# Design review: a three-stranded face and a helix on an ATP-binding cassette domain

The binder covers a mostly greasy patch of the target: one face of a leucine-rich helix, flanked by strand edges and loops, with charged residues around the rim. The target is an ATP-binding cassette domain-containing protein from unclassified Sphingobacterium, and such domains typically bind and hydrolyse ATP. Every structure and effect described here is a plausible but untested prediction from a structural model.

Target sequence: MLQNLNLSLKAGEPTAIIGPSGKGKTTLIRLLLALLKAEKGQIRLLDKDGERELTTSHRINLAYIPQGNSLFSGTIRENLLLHVKEEGAMDMQKALWLACAEFVFDLPDGIDTVVGESGIGLSEGQAQRVAIARALMHDGDIWLFDEVTSALDKTTSDTLIHRLLEHGKHKICLFVTHDVHLAEKCQQRIYLD

Starting binder, 63 residues: PSEPEFVFEAEDGNYRFRVVITGRRAELRMFRIATNELVFQLTLPLSDEGVREAIANLREMSQ

At the centre of the patch, the target's helix presents Thr27, Leu28, Leu31 and Leu35. Beside it lie target Leu5 to Leu9, Ile17, Ile190 and Leu192; Lys23, Lys40 and Asp193 supply charge at the edges. The starting binder lays its strands over this surface, with Phe17, Val19, Leu28, Met30 and Phe40 facing the greasy part. Its Gln41 pairs backbone to backbone with target Leu7, and its C-terminal helix reaches the far end of the target helix through Glu53, Asn57 and Met61. This is the first working design.

1. The first candidate carries Gly13Pro/Val19Tyr, and its affinity probably sinks far below that of the working design, which stays in place. Binder Val19, on a strand, sits against target Leu31 and Leu35, while Gly13, in a loop, only grazes target Lys23. With both substitutions, the model cannot place either residue reliably. Tyrosine is larger and more polar than valine, which may suit the two leucines less well, but the pair cannot be separated.

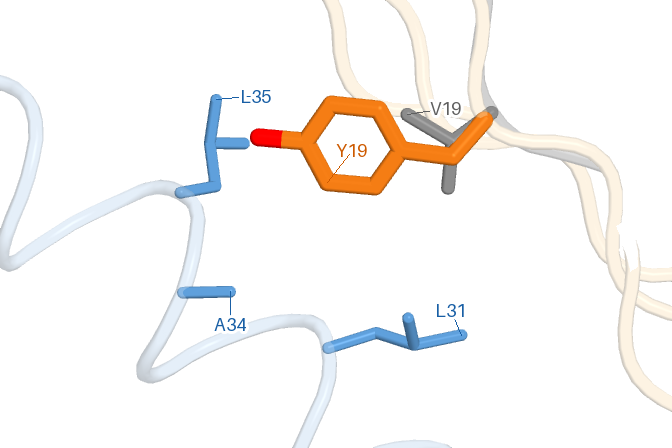
Val19Tyr in the binder, with the old side chain in gray, the new one in orange and target Leu31, Ala34 and Leu35 in blue. The close-ups each come from a single predicted structure, whose polar contacts are dashed; the description keeps to bonds found in a majority of the models.

2. Next comes Asp12Lys/Phe17Ile. Per the model, binding moves sharply downward relative to the working design, which is kept. Binder Asp12 lies against target Lys23 and Thr27 and hydrogen-bonds to Thr27; Lys12 touches only target Gly24. Ile17 keeps Phe17's contacts with target Thr27, Leu28 and Leu31 but gives up Gly24. One likely factor is charge, since a lysine replaces an aspartate close to the target's own Lys23.

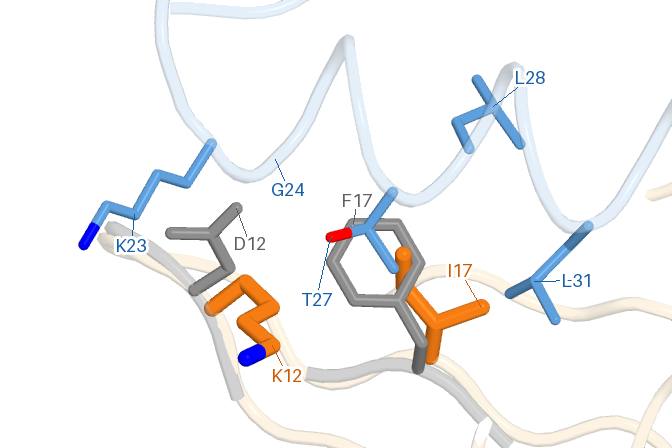
Phe17Ile and Asp12Lys in the binder, near target Lys23, Gly24, Thr27, Leu28 and Leu31.

3. For the Phe40Tyr/Leu44Tyr candidate, the interface with the target is predicted to bind far worse, so the working design stands. Both residues are on the binder's last strand. Phe40 fills a greasy pocket formed by target Leu7, Ile17, Leu28, Leu32 and Ile190, and Leu44 rests on target Leu35 and Leu36. Neither tyrosine gets a dependable position in the model. Added polarity in such greasy surroundings is a possible reason, though the result belongs to the pair.

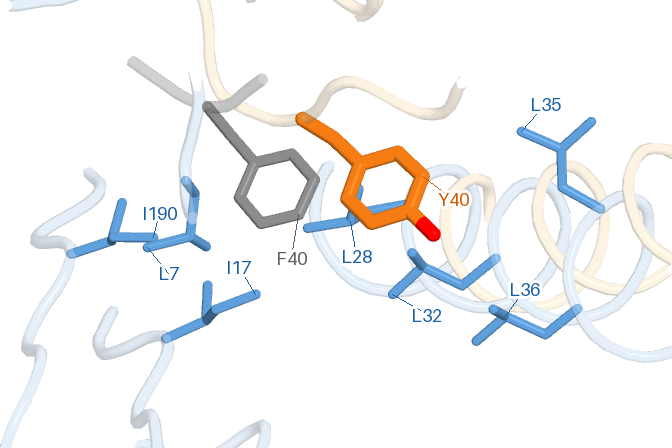
Phe40Tyr laid onto the earlier design's pose, with target Leu7, Ile17, Leu28, Leu32 and Ile190 among the residues drawn.

4. A single substitution follows, Leu28His, on the binder's third strand. For this binder it is predicted to hinder binding, by a plain margin, and the working design does not change. Leu28 sits against target Leu31, and His28 still does. The contact survives, so the listed contacts alone do not explain the drop; histidine's greater polarity beside a leucine is a reasonable inference.

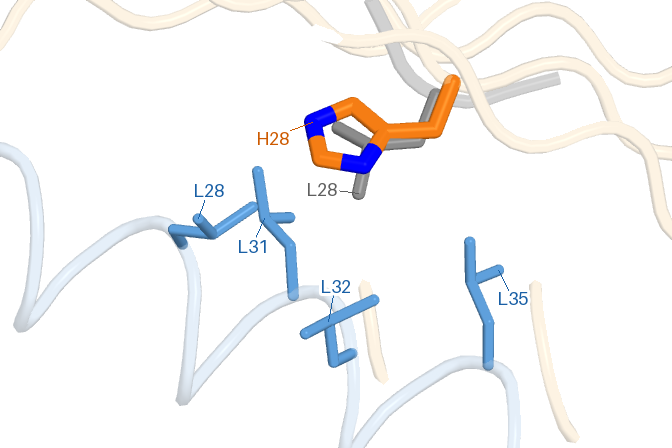
Leu28His in the binder, with target Leu28, Leu31, Leu32 and Leu35.

5. If Arg32Gln is applied to the binder, binding is expected to stay about flat, and the working design is retained. Arg32, at the edge of the patch, forms a salt bridge with target Asp193. Gln32 has no charge to offer and makes only slight contact with that aspartate. Losing the salt bridge at so little predicted cost suggests that it contributes little here.

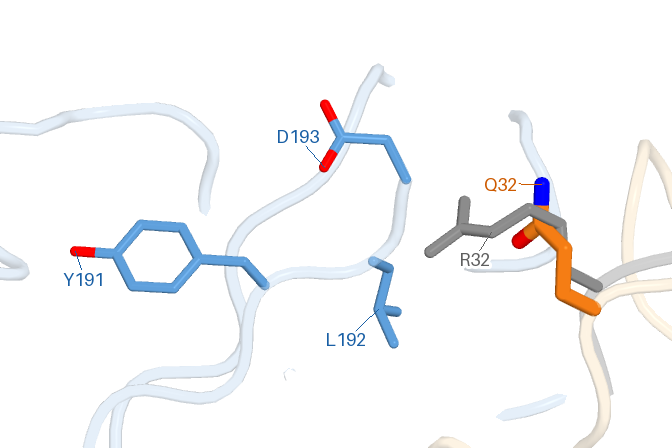
Arg32Gln in the binder, near target Tyr191, Leu192 and Asp193.

6. The next candidate combines Leu46Ala and Ala54Ser; summed up in a word, its predicted binding is worse, and it is not carried forward. Leu46, in the loop before the binder's helix, rests on target Glu39, and Ala46 makes no lasting contact. At position 54, on the helix, alanine and serine both touch the target only lightly, and serine no longer reaches Ala38. Binder Val39 also loses target Leu192. The shorter side chain at position 46 may matter, but the two changes were made together.

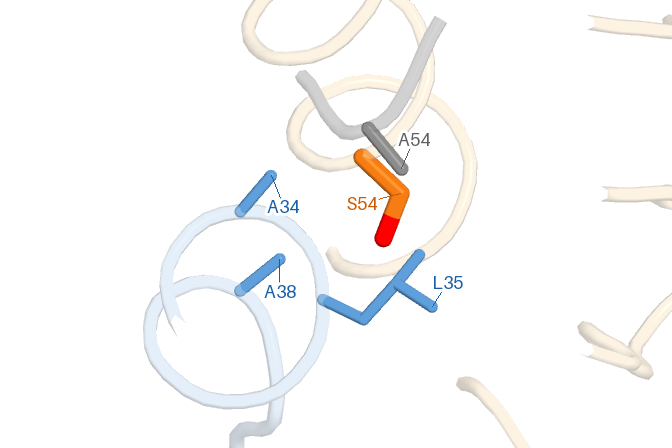
Ala54Ser in the binder, with target Ala34, Leu35 and Ala38.

7. Glu27Ser/Phe40Lys returns to the pocket at position 40. This candidate's affinity probably sinks far below that of the working design, which holds its place. Glu27 has only a glancing contact with target Asn6, whereas Phe40 is enclosed by target Leu7, Ile17, Leu28, Leu32 and Ile190. The model settles neither new side chain. A positive charge is a poor match for a greasy pocket, so Lys40 is the likelier problem, though this is not isolated.

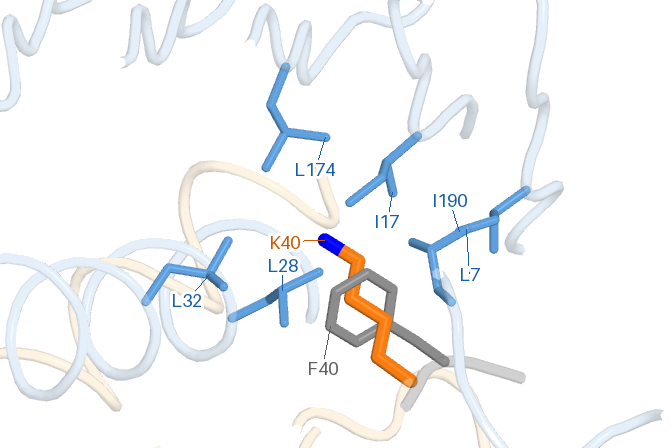
Phe40Lys laid onto the earlier design's pose, with target Leu7, Ile17, Leu28, Leu32 and Ile190 among the residues drawn.

8. With Ala26Ile/Met30Tyr, both on the third strand, binding per the model moves downward by a plain margin, and the working design remains. Ile26 gains a firm contact with target Leu35, and Tyr30 keeps Met30's contacts with target Leu28 and Leu192. Binder Gln41 even adds backbone pairing with target Leu5. Elsewhere, however, binder Val19 and Leu28 both lose target Leu31, and Val39 loses target Leu192. The two bulkier side chains may disturb their neighbours.

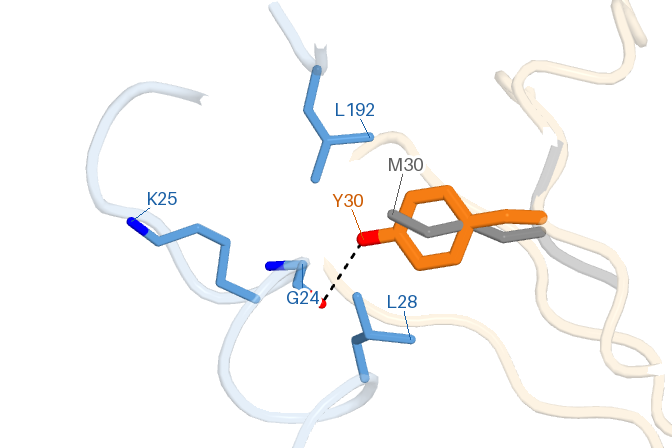
Met30Tyr in the binder, near target Gly24, Lys25, Leu28 and Leu192.

9. Gly50Tyr/Asn57Phe changes two positions on the binder's helix. For this candidate, the interface is predicted to bind worse, and the working design is kept. Tyr50 gains contact with target Ala34 and Lys37 and a hydrogen bond to the backbone of Ala34. Phe57 still touches Ala34 but loses the hydrogen bond that Asn57 made to that same backbone. The binder also shifts, and its Val39 and Glu53 lose contact with target Leu192 and Ala38. An exchange of one hydrogen bond for another does not explain the drop; the shift may.

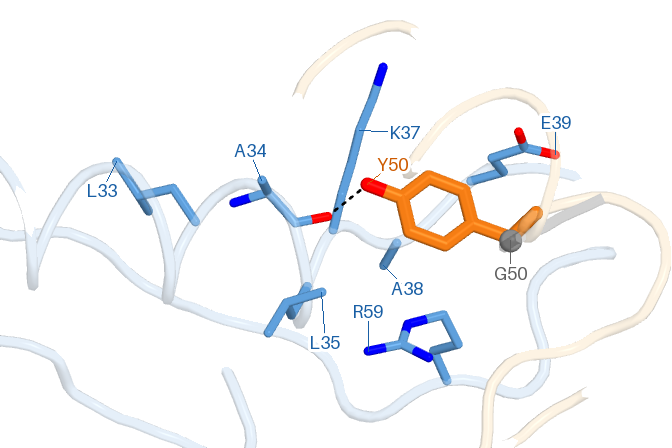
Gly50Tyr in the binder, with target Ala34, Lys37 and Ala38 among the residues drawn.

10. Phe17Leu/Glu53Arg is next. For this binder, the pair is predicted to help binding, by a plain margin, and it becomes the working design. Leu17 keeps target Thr27, Leu28 and Leu31 and gives up Gly24. Glu53 forms a salt bridge with target Lys40; Arg53 instead hydrogen-bonds to the backbone of target Ala38 and lies along Ala38 and Lys40, despite the like charge. The new hydrogen bond may offset the lost salt bridge, but neither substitution can claim the gain alone.

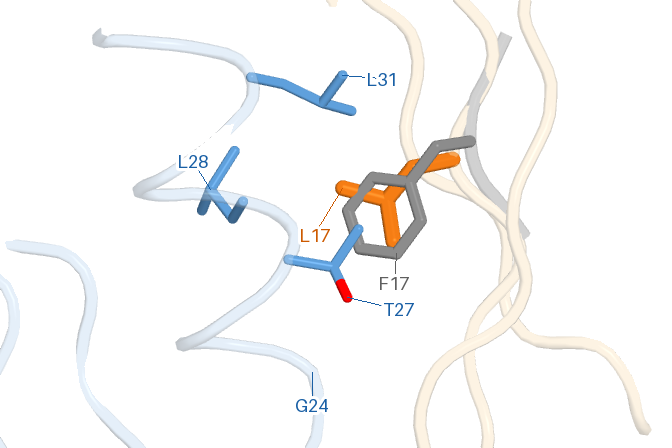
Phe17Leu in the binder, with target Gly24, Thr27, Leu28 and Leu31.

11. If Met30Leu/Phe40Asn is applied to this new working design, binding is expected to go down by a large margin, so the pair is dropped. Leu30 keeps target Leu192 but loses Gly24. Phe40 now touches target Leu5, Leu7, Leu28 and Ile190, and Asn40 retains only Ile190. Asparagine is smaller and more polar than phenylalanine, a likely handicap in this pocket, although Met30Leu may contribute.

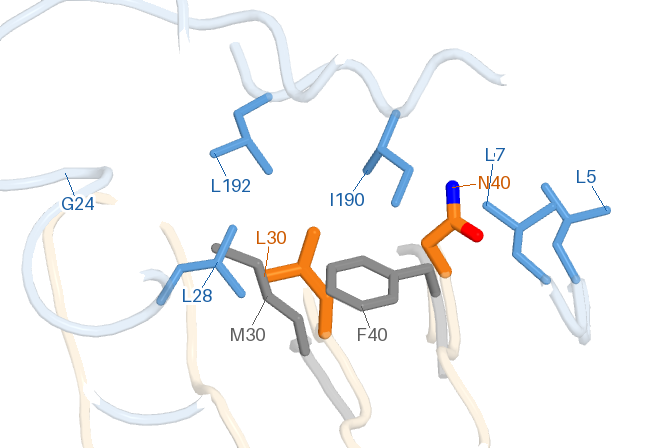
Phe40Asn and Met30Leu in the binder, with target Leu5, Leu7, Gly24, Leu28, Ile190 and Leu192.

12. For Leu38Met/Leu42Ala, both on the last strand, the one-word summary is again a prediction: worse, and by a large margin. The working design is unchanged. Position 38 has no lasting contact with the target before or after. Leu42 sits on target Leu9, while Ala42 touches Leu7 instead. Neighbouring Gln41 loses its hydrogen bond to target Asn6 and its backbone pairing with Leu5. Alanine's smaller greasy surface is the likelier cause, but the pair was tried only together.

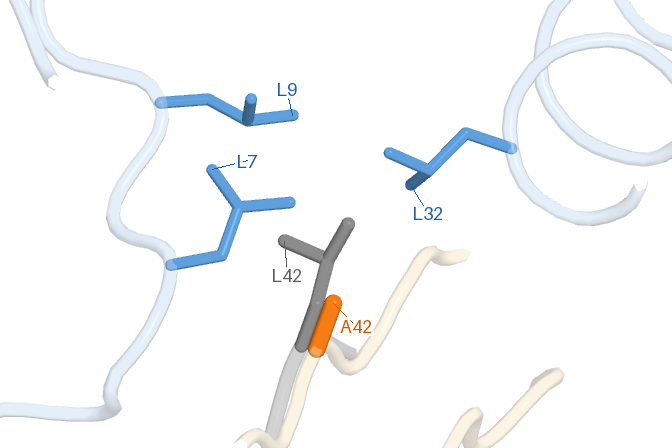
Leu42Ala in the binder, near target Leu7, Leu9 and Leu32.

13. Pro45Arg is a single substitution at the end of the last strand. Its affinity probably rises above that of the working design by a plain margin, and it is carried forward. Pro45 only brushes target Glu39. Arg45 pairs backbone to backbone with target Arg44 and lies against target Leu46. Proline is limited in backbone hydrogen bonding, so removing it plausibly allows this pairing. Some contacts are traded elsewhere: binder Phe40 regains target Ile17 and Leu32 but loses Leu7.

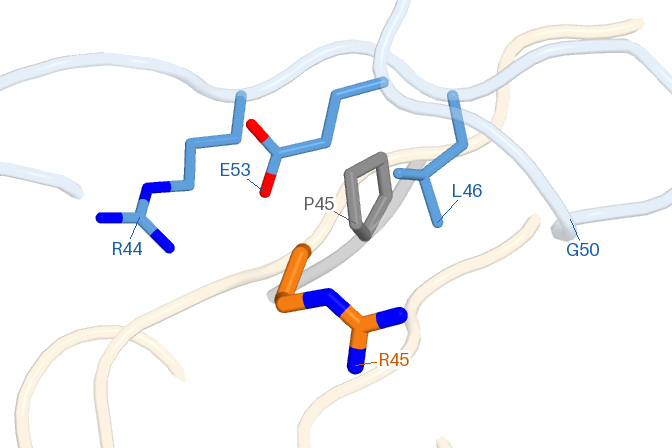
Pro45Arg in the binder, with target Arg44 and Leu46 among the residues drawn.

14. The Tyr15Trp/Phe40Ile candidate builds on that design. Per the model, binding moves upward, again by a plain margin, and this becomes the working design. Tyr15 contacts target Leu192 and hydrogen-bonds to Asp193; Trp15 gives up those hydrogen bonds and covers target Gly24 and Leu192. Ile40 keeps target Ile17 and Ile190 but loses Leu28 and Leu32. Binder Gln41 gains backbone pairing with target Leu5 and Leu7, which may compensate. Credit stays with the pair.

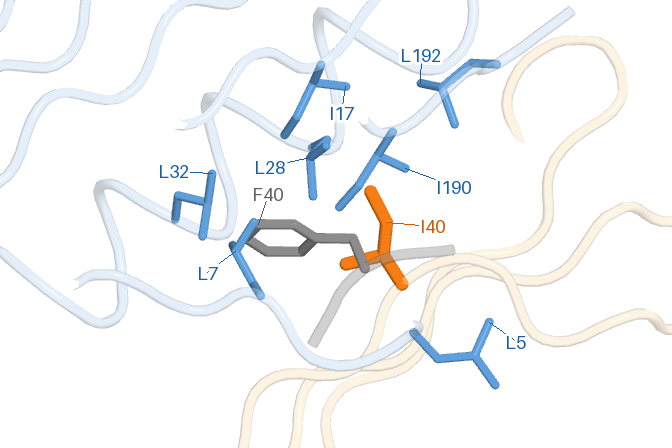
Phe40Ile in the binder, with target Ile17, Leu28, Leu32 and Ile190 among the residues drawn.

15. For the Gln41Glu/Arg53Glu candidate, the interface is predicted to bind far worse, and the working design stays as it was. Gln41 pairs with the backbone of target Leu5 and Leu7 and hydrogen-bonds to Asn6; Glu41 keeps only light contact along that stretch. Glu53 restores the salt bridge with target Lys40 but loses the hydrogen bond to Ala38's backbone. The lost pairing around position 41 is a plausible cause, though both changes add negative charge and neither is isolated.

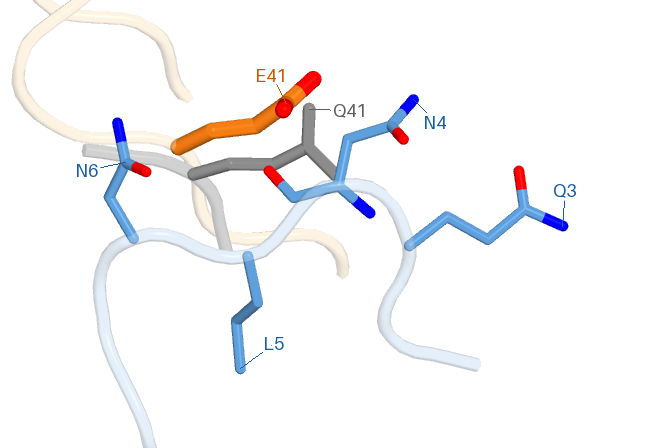
Gln41Glu in the binder, with target Gln3, Asn4, Leu5 and Asn6.

The best design overall is therefore the Tyr15Trp/Phe40Ile candidate, which also carries Phe17Leu, Glu53Arg and Pro45Arg. Its predicted improvement over the starting binder is large.

Final binder: PSEPEFVFEAEDGNWRLRVVITGRRAELRMFRIATNELVIQLTLRLSDEGVRRAIANLREMSQ

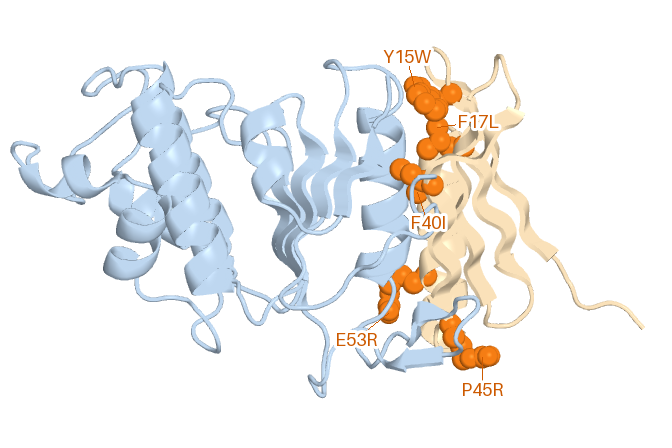
The whole final complex, with the target in pale blue, the binder in pale orange and the side chains that differ from the start as orange spheres.

What this target wants, as far as the predictions go, is a greasy centre held by a well-paired strand. Binder positions 17, 19, 28, 30 and 40 carry that centre, and the predictions favor hydrophobic side chains there. Position 40 gives the broadest evidence: phenylalanine and isoleucine appear in successful designs, while tyrosine, lysine and asparagine each came with a large predicted loss, always alongside another change. At position 28, histidine alone was predicted to be worse than leucine. Leucine also looks worth keeping at 42 and 44.

Along the last strand, the predictions favor Gln41, with its backbone pairing and its hydrogen bond to target Asn6, and an arginine rather than a proline at 45. In the final model, Arg45 also forms a salt bridge with target Glu51. At the rim, Asp12 suits the neighbourhood of target Lys23, and Trp15 is acceptable over Leu192. On the helix, Arg53 and Asn57 both hydrogen-bond to the target's backbone and are sensible to keep, though neither was tested alone. The salt bridge from Arg32 to Asp193 appears dispensable.

The main things to avoid are polar or charged groups in the greasy centre, a lysine at position 12, and changes that disturb the pairing around Gln41. Contacts alone are an uneven guide, since several candidates gained some and were still predicted to bind worse.